# An antibody Fv against a DapH/DapD/GlmU-related protein

The surface this antibody covers is made of loops, with hydrophobic side chains lying among several aspartates and an arginine. It belongs to a DapH/DapD/GlmU-related protein from an uncultured Eubacterium species. Every structure and every change in binding described here is predicted by computation, not measured.

Target sequence: MLPHGIKGVHISKNAVIGKGCTIFHHCTIGSNTFGDSKHTGSPIIGDNVFIGAGAIIIGGIRIGDNVRIGAGCIVSDDIPDNATVVMPKPVVIEHSSYRCNKYKLIK

Starting Fv: VH: QVQLQQSGAELVRPGTSVKISCKASGYDFTRYYMGWVKQRPGHGLEWIGDIRIVDGYTNYNEKFKGKATLTADTSSSTAYMQLSSLTSEDSAVYFCATYRTTIKYWGQGTTLTVSS VL: DIQMTQSSSSFSVSLGDRTTITCKASEDVSKFLAWFQQKPGNAPRLLISGANFLQTGVPSRFSGSGSGKDYTLSITSLQTEDVATYYCQQSKSSVFTFGGGTKLEIK

In silico complex, binder last:
């Protein structure tokens, strides 16, 4: 399933994607071709996997069934069945005074 | 209706080789791994290795490296395991199993008896 | 290799009772843990993957739990068809290993 079409989605030739998967825009499902790598090859992705926008799944890794991969996640190791992969929470730096956000062109 | 049909029982002499087949049907053979498992009475289950069918990449349990050779023929949807230099320790039931991530579908097993 | 230990080789259990089977890994297997049922003369059958993900067609009286090194298979309301040997199996490492098995018998 490609809810936003194939735009910005790259899937390597030897990647395997199971049934019922949902892949959002701007995802990369790519191979690792270095012969000395622990995860040489292309990803094998199980059934019913949700792949959020901008996620990157790289190498000869195994993604389990019923997995959710959050938007923007970079996945380069195996994921067990029935797991959710998320990014770390962002750091929020609060300020008590005005900070100027006007763009300054750098020459 | 995933089905894995293994070749029949084998009775062989020590020092010989044997090739066990596992014919797959009911799914896209190239989208799965094919693994092999040994079972002896009193010794439980031992994973021998697997082959990634899409590109032929093999991964072996070090214990079986040199003993087992895993191959596949995509045109016939059949995986093979060859066992060499057979001894009585190789007498067991051998299963093929297909999976993407977790061992899921199994063949019926092939009984190998190595007898002098 | 990651050693998988099932501390009990057999249990005798009454019909309708609840039972638990435990499995301990020598290292953290991070829920890369499966449970199989095997009856004499048959191949193993996958019951649970990802430590707690119940497979399609497996009765809801089966459940799995655990994390890290310690995992449990639970069977509520034991039925006659549940008489079998149960194996845990890890897929965390590149070399899969099984527990020694636990045989359930009817009192």
């Amino acid at each position: 399933m490609l809810p936003h079409g194939i735009k910005g989605v790259h899937i390597s030739k030897n990647a395997v994607i199971g049934k019922g998967c949902t892949i959002f825009h701007h995802c990369t499902i790519g191979s690792n071709t270095f012969g000395d790598s622990k995860h040489t090859g292309s990803p094998i992705i199980g059934d019913n996997v949700f792949i959020g926008a901008g996620a990157i799944i790289i190498g000869g890794i195994r993604i389990g069934d019923n997995v959710r991969i959050g938007a923007g996640c970079i996945v380069s190791d195996d994921i067990p069945d029935n797991a959710t992969v998320v990014m770390p929470k962002p750091v929020v730096i609060e300020h008590s005074s005005y900070r100027c956000n006007k763009y300054k062109l750098i020459k | 209706q995933v089905q894995l049909q293994q070749s029949g029982a084998e009775l062989v002499r020590p020092g010989t080789s044997v090739k066990i087949s596992c014919k797959a049907s009911g799914y896209d053979f190239t989208r799965y791994y094919m693994g092999w498992v040994k079972q002896r009475p009193g010794h439980g289950l031992e994973w021998i290795g697997d082959i990634r069918i899409v590109d032929g990449y093999t991964n072996y349990n070090e214990k079986f490296k040199g003993k087992a050779t895993l191959t596949a023929d995509t045109s016939s949807s059949t995986a093979y395991m060859q066992l060499s230099s057979l001894t009585s320790e190789d007498s067991a039931v051998y299963f093929c199993a297909t999976y993407r991530t977790t061992i899921k579908y199994w063949g019926q097993g092939t009984t190998l008896t190595v007898s002098s | 290799d990651i050693q998988m230990t099932q501390s009990s080789s057999s249990f005798s259990v009454s019909l309708g009772d609840r039972t638990t089977i435990t499995c301990k890994a020598s290292e953290d297997v991070s829920k890369f843990l499966a449970w199989f049922q095997q009856k004499p003369g048959n191949a193993p059958r996958l019951l649970i993957s990802g430590a707690n993900f119940l497979q399609t067609g497996v009765p809801s009286r089966f459940s799995g739990s655990g994390s890290g090194k310690d995992y449990t298979l639970s069977i509520t309301s034991l039925q006659t068809e549940d008489v079998a040997t149960y194996y845990c199996q890890q897929s965390k490492s590149s070399v899969f290993t099984f527990g020694g098995g636990t045989k359930l018998e009817i009192k």

Residues are numbered sequentially along each chain, not by an antibody scheme. At the start, the heavy chain covers target I44 and R62 and reaches out to N14, V16, T40 and D47, while the light chain lies along target D78 to N82 and touches N66. Each candidate is made from the incumbent, the best design so far, and compared with it.

## The light-chain contacts and CDR-H1

Q: Does predicted binding rise after light-chain F53E?

A: No, it falls, and the substitution is dropped. In CDR-L2, the phenylalanine rests against target N66, D81 and N82, whereas the glutamate cannot be placed with confidence. A plausible reason is that a negative charge is unwelcome so near target D81.

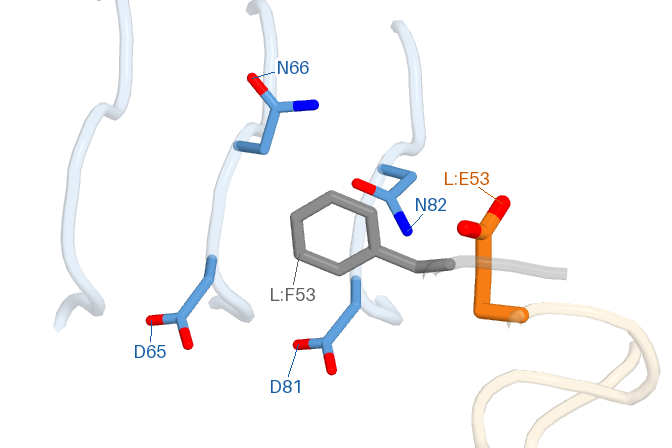
Light-chain F53E beside target D65, N66, D81 and N82, with the old side chain in gray, the new one in orange and target residues in blue. Dashes in these pictures mark polar contacts in a single prediction; a bond that most other predictions lack is treated as absent in the text.

Q: Can light-chain F32I be expected to benefit engagement of the target?

A: No, it makes little difference, and the incumbent stays. The CDR-L1 ring spans target D78, I79 and P80, while isoleucine reaches only P80. Light-chain S49 and N52 also lose their hydrogen bonds to target D81 and N82. Meanwhile heavy-chain V54 meets target V16 and heavy-chain Y57 meets target T40, which may offset those losses.

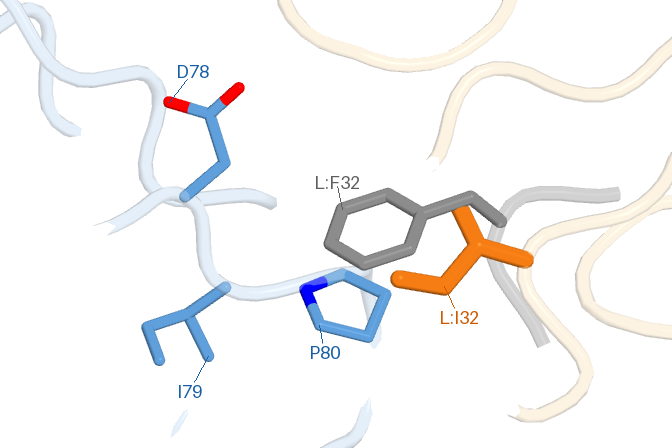
Light-chain F32I with target D78, I79 and P80.

Q: What is the predicted effect on binding of heavy-chain R31N together with light-chain S93G?

A: Improvement. Both substitutions are carried forward. Heavy-chain position 31, in CDR-H1, lies against target V16 as either arginine or asparagine, and light-chain position 93, in CDR-L3, has no lasting contact in either form. Elsewhere, heavy-chain Y57 settles against target T40. A shorter, neutral side chain may suit V16 better, or glycine may let its loop relax, but this candidate cannot separate the two.

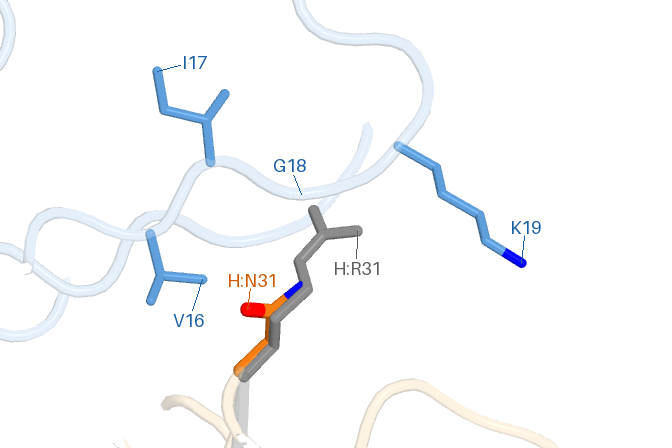
Heavy-chain R31N with target V16, I17, G18 and K19.

## Around target R62 and D81

Q: Does heavy-chain N59Y raise modelled binding?

A: No, it lowers it, so asparagine stays. This CDR-H2 residue only grazes target R62, and the tyrosine finds no consistent partner on the target. An aromatic ring can stack on an arginine, but this one appears to add bulk without doing so. The small change in contacts leaves the decline largely unexplained.

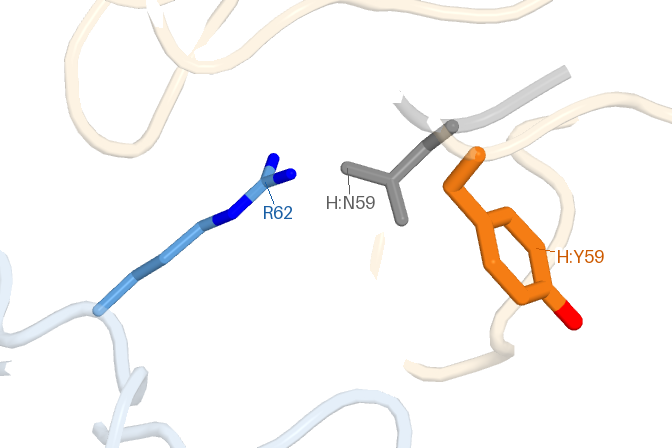
Heavy-chain N59Y with target R62.

Q: Are heavy-chain R100Y and T102N, taken together, beneficial for predicted binding?

A: No, the pair is detrimental, and neither is kept. In CDR-H3, R100 leans on target I44 and forms a salt bridge with target D47. Tyrosine keeps I44 and adds target G18 and G46, but offers D47 only a hydrogen bond. Heavy-chain position 102 goes from brushing target D81 to hydrogen bonding with it, and light-chain K31 reaches target P80.

Against these gains, target R62 loses its contact with heavy-chain Y33 and its salt bridge with heavy-chain D50, and heavy-chain R52 loses its hydrogen bond to the backbone of target T40. The lost charge pairs probably outweigh the new contacts, though neither substitution can be blamed alone.

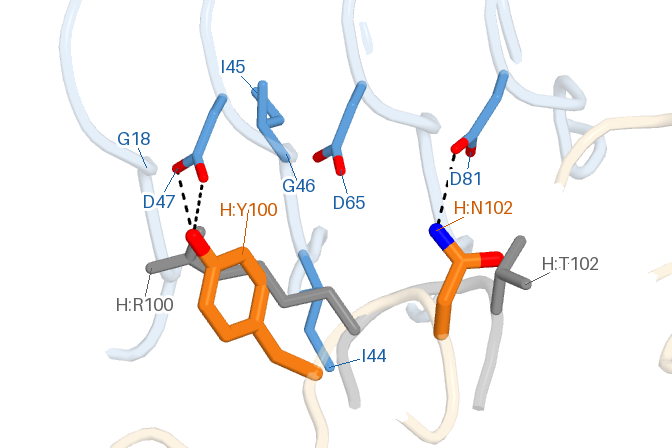
Heavy-chain R100Y and T102N with target G18, I44, G46, D47, D65 and D81.

Q: What change in computed binding follows light-chain F53G?

A: Essentially none, and the incumbent keeps its phenylalanine. The ring at this point touches target N66 and N82. Glycine scarcely reaches N82, and light-chain N52 loses its hydrogen bond to that residue. Since removing the ring costs so little, the earlier decline with glutamate more likely reflects the added charge than the missing ring.

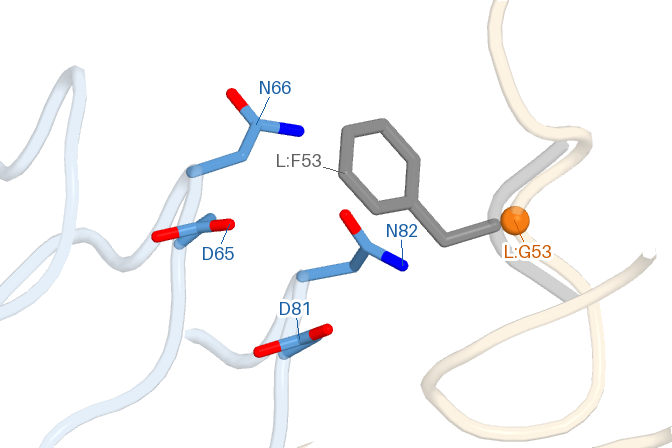
Light-chain F53G with target D65, N66, D81 and N82.

Q: Is binding predicted to rise with heavy-chain N31R and T101V combined?

A: No, it stays about level, and the pair is not adopted. The restored arginine still touches target V16 and adds a hydrogen bond to the backbone of target I17. In CDR-H3, valine sits against target R62, I63 and G64 as threonine does, but has no hydroxyl to bond with target D81. Heavy-chain R100 gains contact with target G46. From this candidate alone, the substitutions could each be neutral or could cancel.

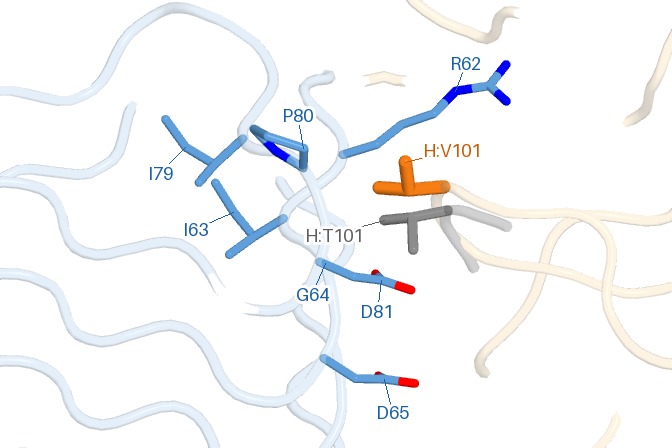
Heavy-chain T101V with target R62, I63, G64 and D81 among the residues drawn.

## The heavy-chain loops over target T40, I44 and R62

Q: Can heavy-chain Y57T be regarded as helpful to modelled binding?

A: No, it is harmful, and tyrosine is retained. The CDR-H2 ring lies against target T40, while the shorter threonine makes no stable contact. The salt bridge from heavy-chain D50 to target R62 disappears, as does the hydrogen bond from heavy-chain R52 to the T40 backbone. Light-chain F96 gains contact with R62, apparently too little to compensate. The ring may help hold the whole loop against the target.

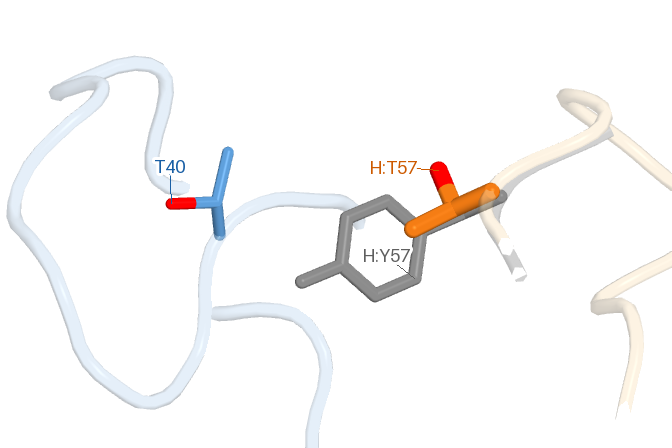
Heavy-chain Y57T with target T40.

Q: Which word describes the predicted binding consequence of heavy-chain Y99L?

A: Improvement. This candidate becomes the incumbent. Tyrosine and leucine both only skim target R62, and the difference shows up next door in CDR-H3. Heavy-chain R100 gains contact with target G46, a salt bridge with target D65 and a backbone hydrogen bond to R62. The smaller leucine probably lets the loop seat its arginine more closely, between two acidic side chains.

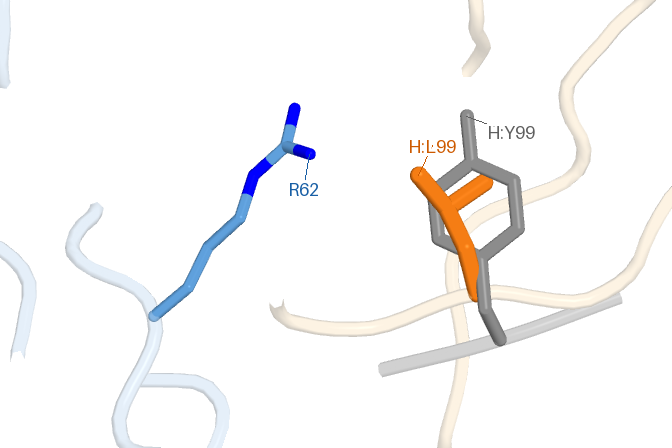
Heavy-chain Y99L with target R62.

Q: Does computed binding go up after heavy-chain Y57I?

A: No, it goes down, and the incumbent stands. Tyrosine's contact with target T40 dwindles to a faint touch with isoleucine, and no other contact changes. Both a polar and a hydrophobic branched residue have now fallen short here, which suggests that the reach or flat face of tyrosine is what counts.

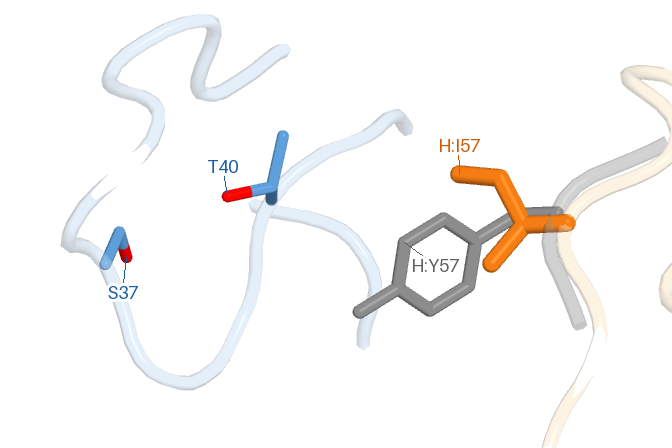
Heavy-chain Y57I with target S37 and T40.

Q: Is heavy-chain Y33F expected to be good for engagement of the target?

A: No, it is strongly detrimental and is discarded. In CDR-H1, phenylalanine touches target I44 and R62 just as tyrosine does. Nearby, however, heavy-chain V54 parts from target V16 and heavy-chain Y57 from target T40. Only a hydroxyl has been removed, so that group may help position the neighbouring loop, but the contacts do not fully explain so large a drop.

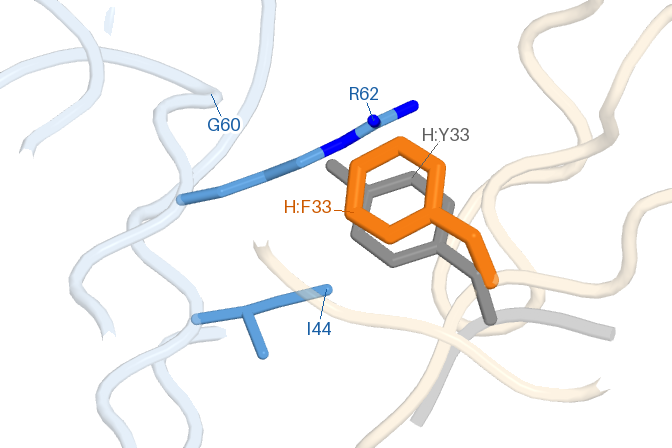
Heavy-chain Y33F with target I44, G60 and R62.

Q: What does heavy-chain N31R alone bring to predicted binding?

A: Decline. Asparagine remains. Both residues touch target V16, and arginine again adds a hydrogen bond to the backbone of target I17, yet fares worse. The cost of ordering and partly desolvating a long, charged side chain may exceed the value of that bond. This supports a role for heavy-chain R31N in the earlier paired gain.

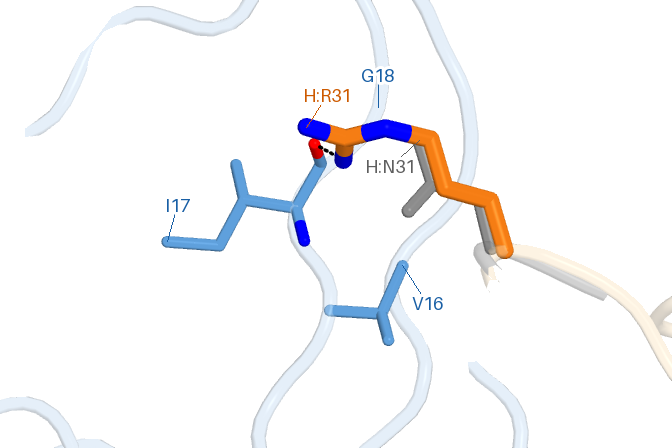
Heavy-chain N31R with target V16, I17 and G18.

Q: Does modelled binding rise with heavy-chain T101V on its own?

A: Yes, it rises, and valine joins the incumbent. It keeps threonine's contacts with target R62 and G64 and gives up the hydrogen bond to target D81, which heavy-chain T102 now supplies. A methyl in place of the hydroxyl may fit better while D81 still has a partner. In the earlier pairing, heavy-chain N31R may have masked this benefit, although that candidate also lacks heavy-chain Y99L.

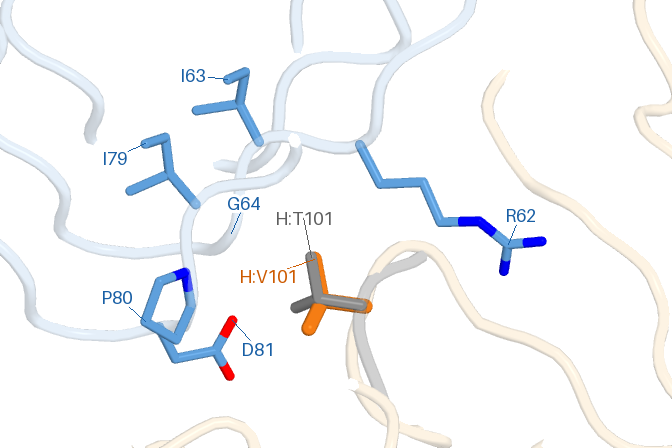
Heavy-chain T101V with target R62, I63, G64, I79, P80 and D81.

Q: Can heavy-chain Y33V with Y57H be counted as a benefit to predicted binding?

A: No, the pair is highly detrimental, and both tyrosines stay. Valine loses target R62 and hardly reaches target I44, while histidine fails to hold target T40. Heavy-chain D50 loses its salt bridge to R62, and heavy-chain R100 leaves target G46. Heavy-chain R52 moves its hydrogen bond from the backbone of T40 to that of target S42, and light-chain S91 gains a backbone hydrogen bond to R62. Shrinking both side chains seems to unsettle the centre of the interface, but their shares of the loss are unknown.

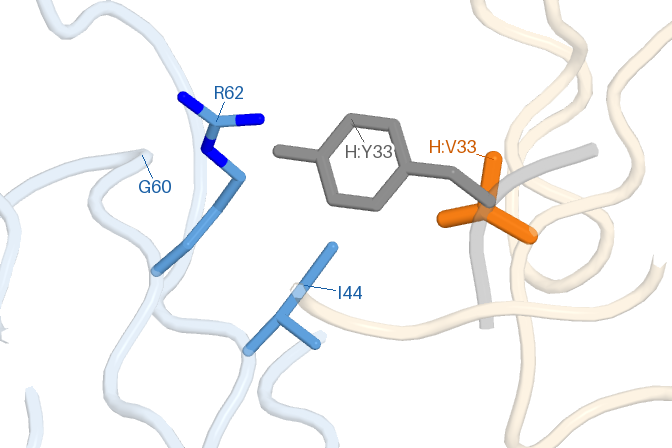
Heavy-chain Y33V with target I44, G60 and R62.

Q: Briefly, what is the computed binding consequence of heavy-chain Y33L?

A: A steep decline, so the incumbent is unchanged. Leucine keeps target I44 but not target R62. Heavy-chain R52 and Y57 both let go of target T40, and heavy-chain V54 loses target N14. As with phenylalanine, a hydrophobic replacement seems unable to keep CDR-H2 in place.

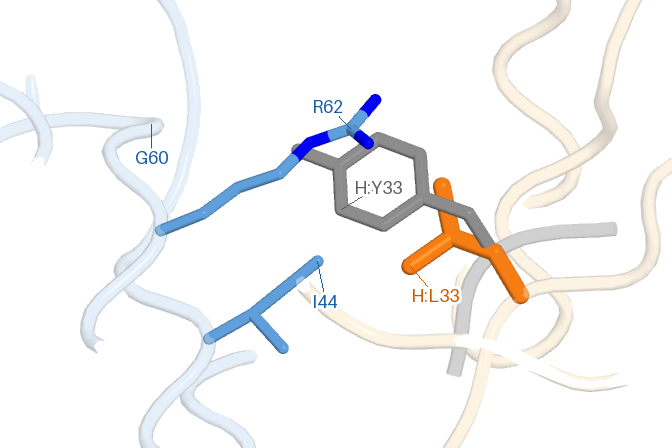
Heavy-chain Y33L with target I44, G60 and R62.

## The interface as a whole

The best design carries heavy-chain R31N, Y99L and T101V with light-chain S93G. Its predicted binding is far better than that of the starting Fv, and its interface is modelled with confidence.

Final Fv: VH: QVQLQQSGAELVRPGTSVKISCKASGYDFTNYYMGWVKQRPGHGLEWIGDIRIVDGYTNYNEKFKGKATLTADTSSSTAYMQLSSLTSEDSAVYFCATLRVTIKYWGQGTTLTVSS VL: DIQMTQSSSSFSVSLGDRTTITCKASEDVSKFLAWFQQKPGNAPRLLISGANFLQTGVPSRFSGSGSGKDYTLSITSLQTEDVATYYCQQSKGSVFTFGGGTKLEIK

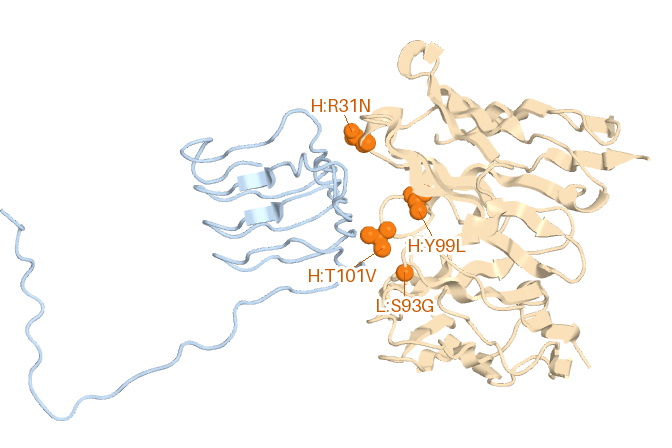
The final complex, with the target in pale blue, the binder in pale orange and the side chains that differ from the start as orange spheres.

The predictions favor tyrosine at heavy-chain 33, over target I44 and R62, and at heavy-chain 57, against target T40. Every candidate replacing either one fares worse, and at position 33 even phenylalanine is very costly. Around them, heavy-chain D50 pairs with target R62 and heavy-chain R52 bonds to the T40 backbone, links that several poorer candidates lose.

In CDR-H3, they favor positive charge facing target D47 and D65, supplied in the final model by heavy-chain R100 and K104. Leucine at heavy-chain 99 and valine at 101 suit the flanking positions, with heavy-chain T102 bonding to target D81. Beside target V16, asparagine is preferred to arginine at heavy-chain 31.

The light-chain contacts along target D78 to N82 appear more tolerant of smaller side chains. The changes to avoid are glutamate at light-chain 53, tyrosine at heavy-chain 59, and those that add contacts at the expense of the central tyrosines and salt bridges.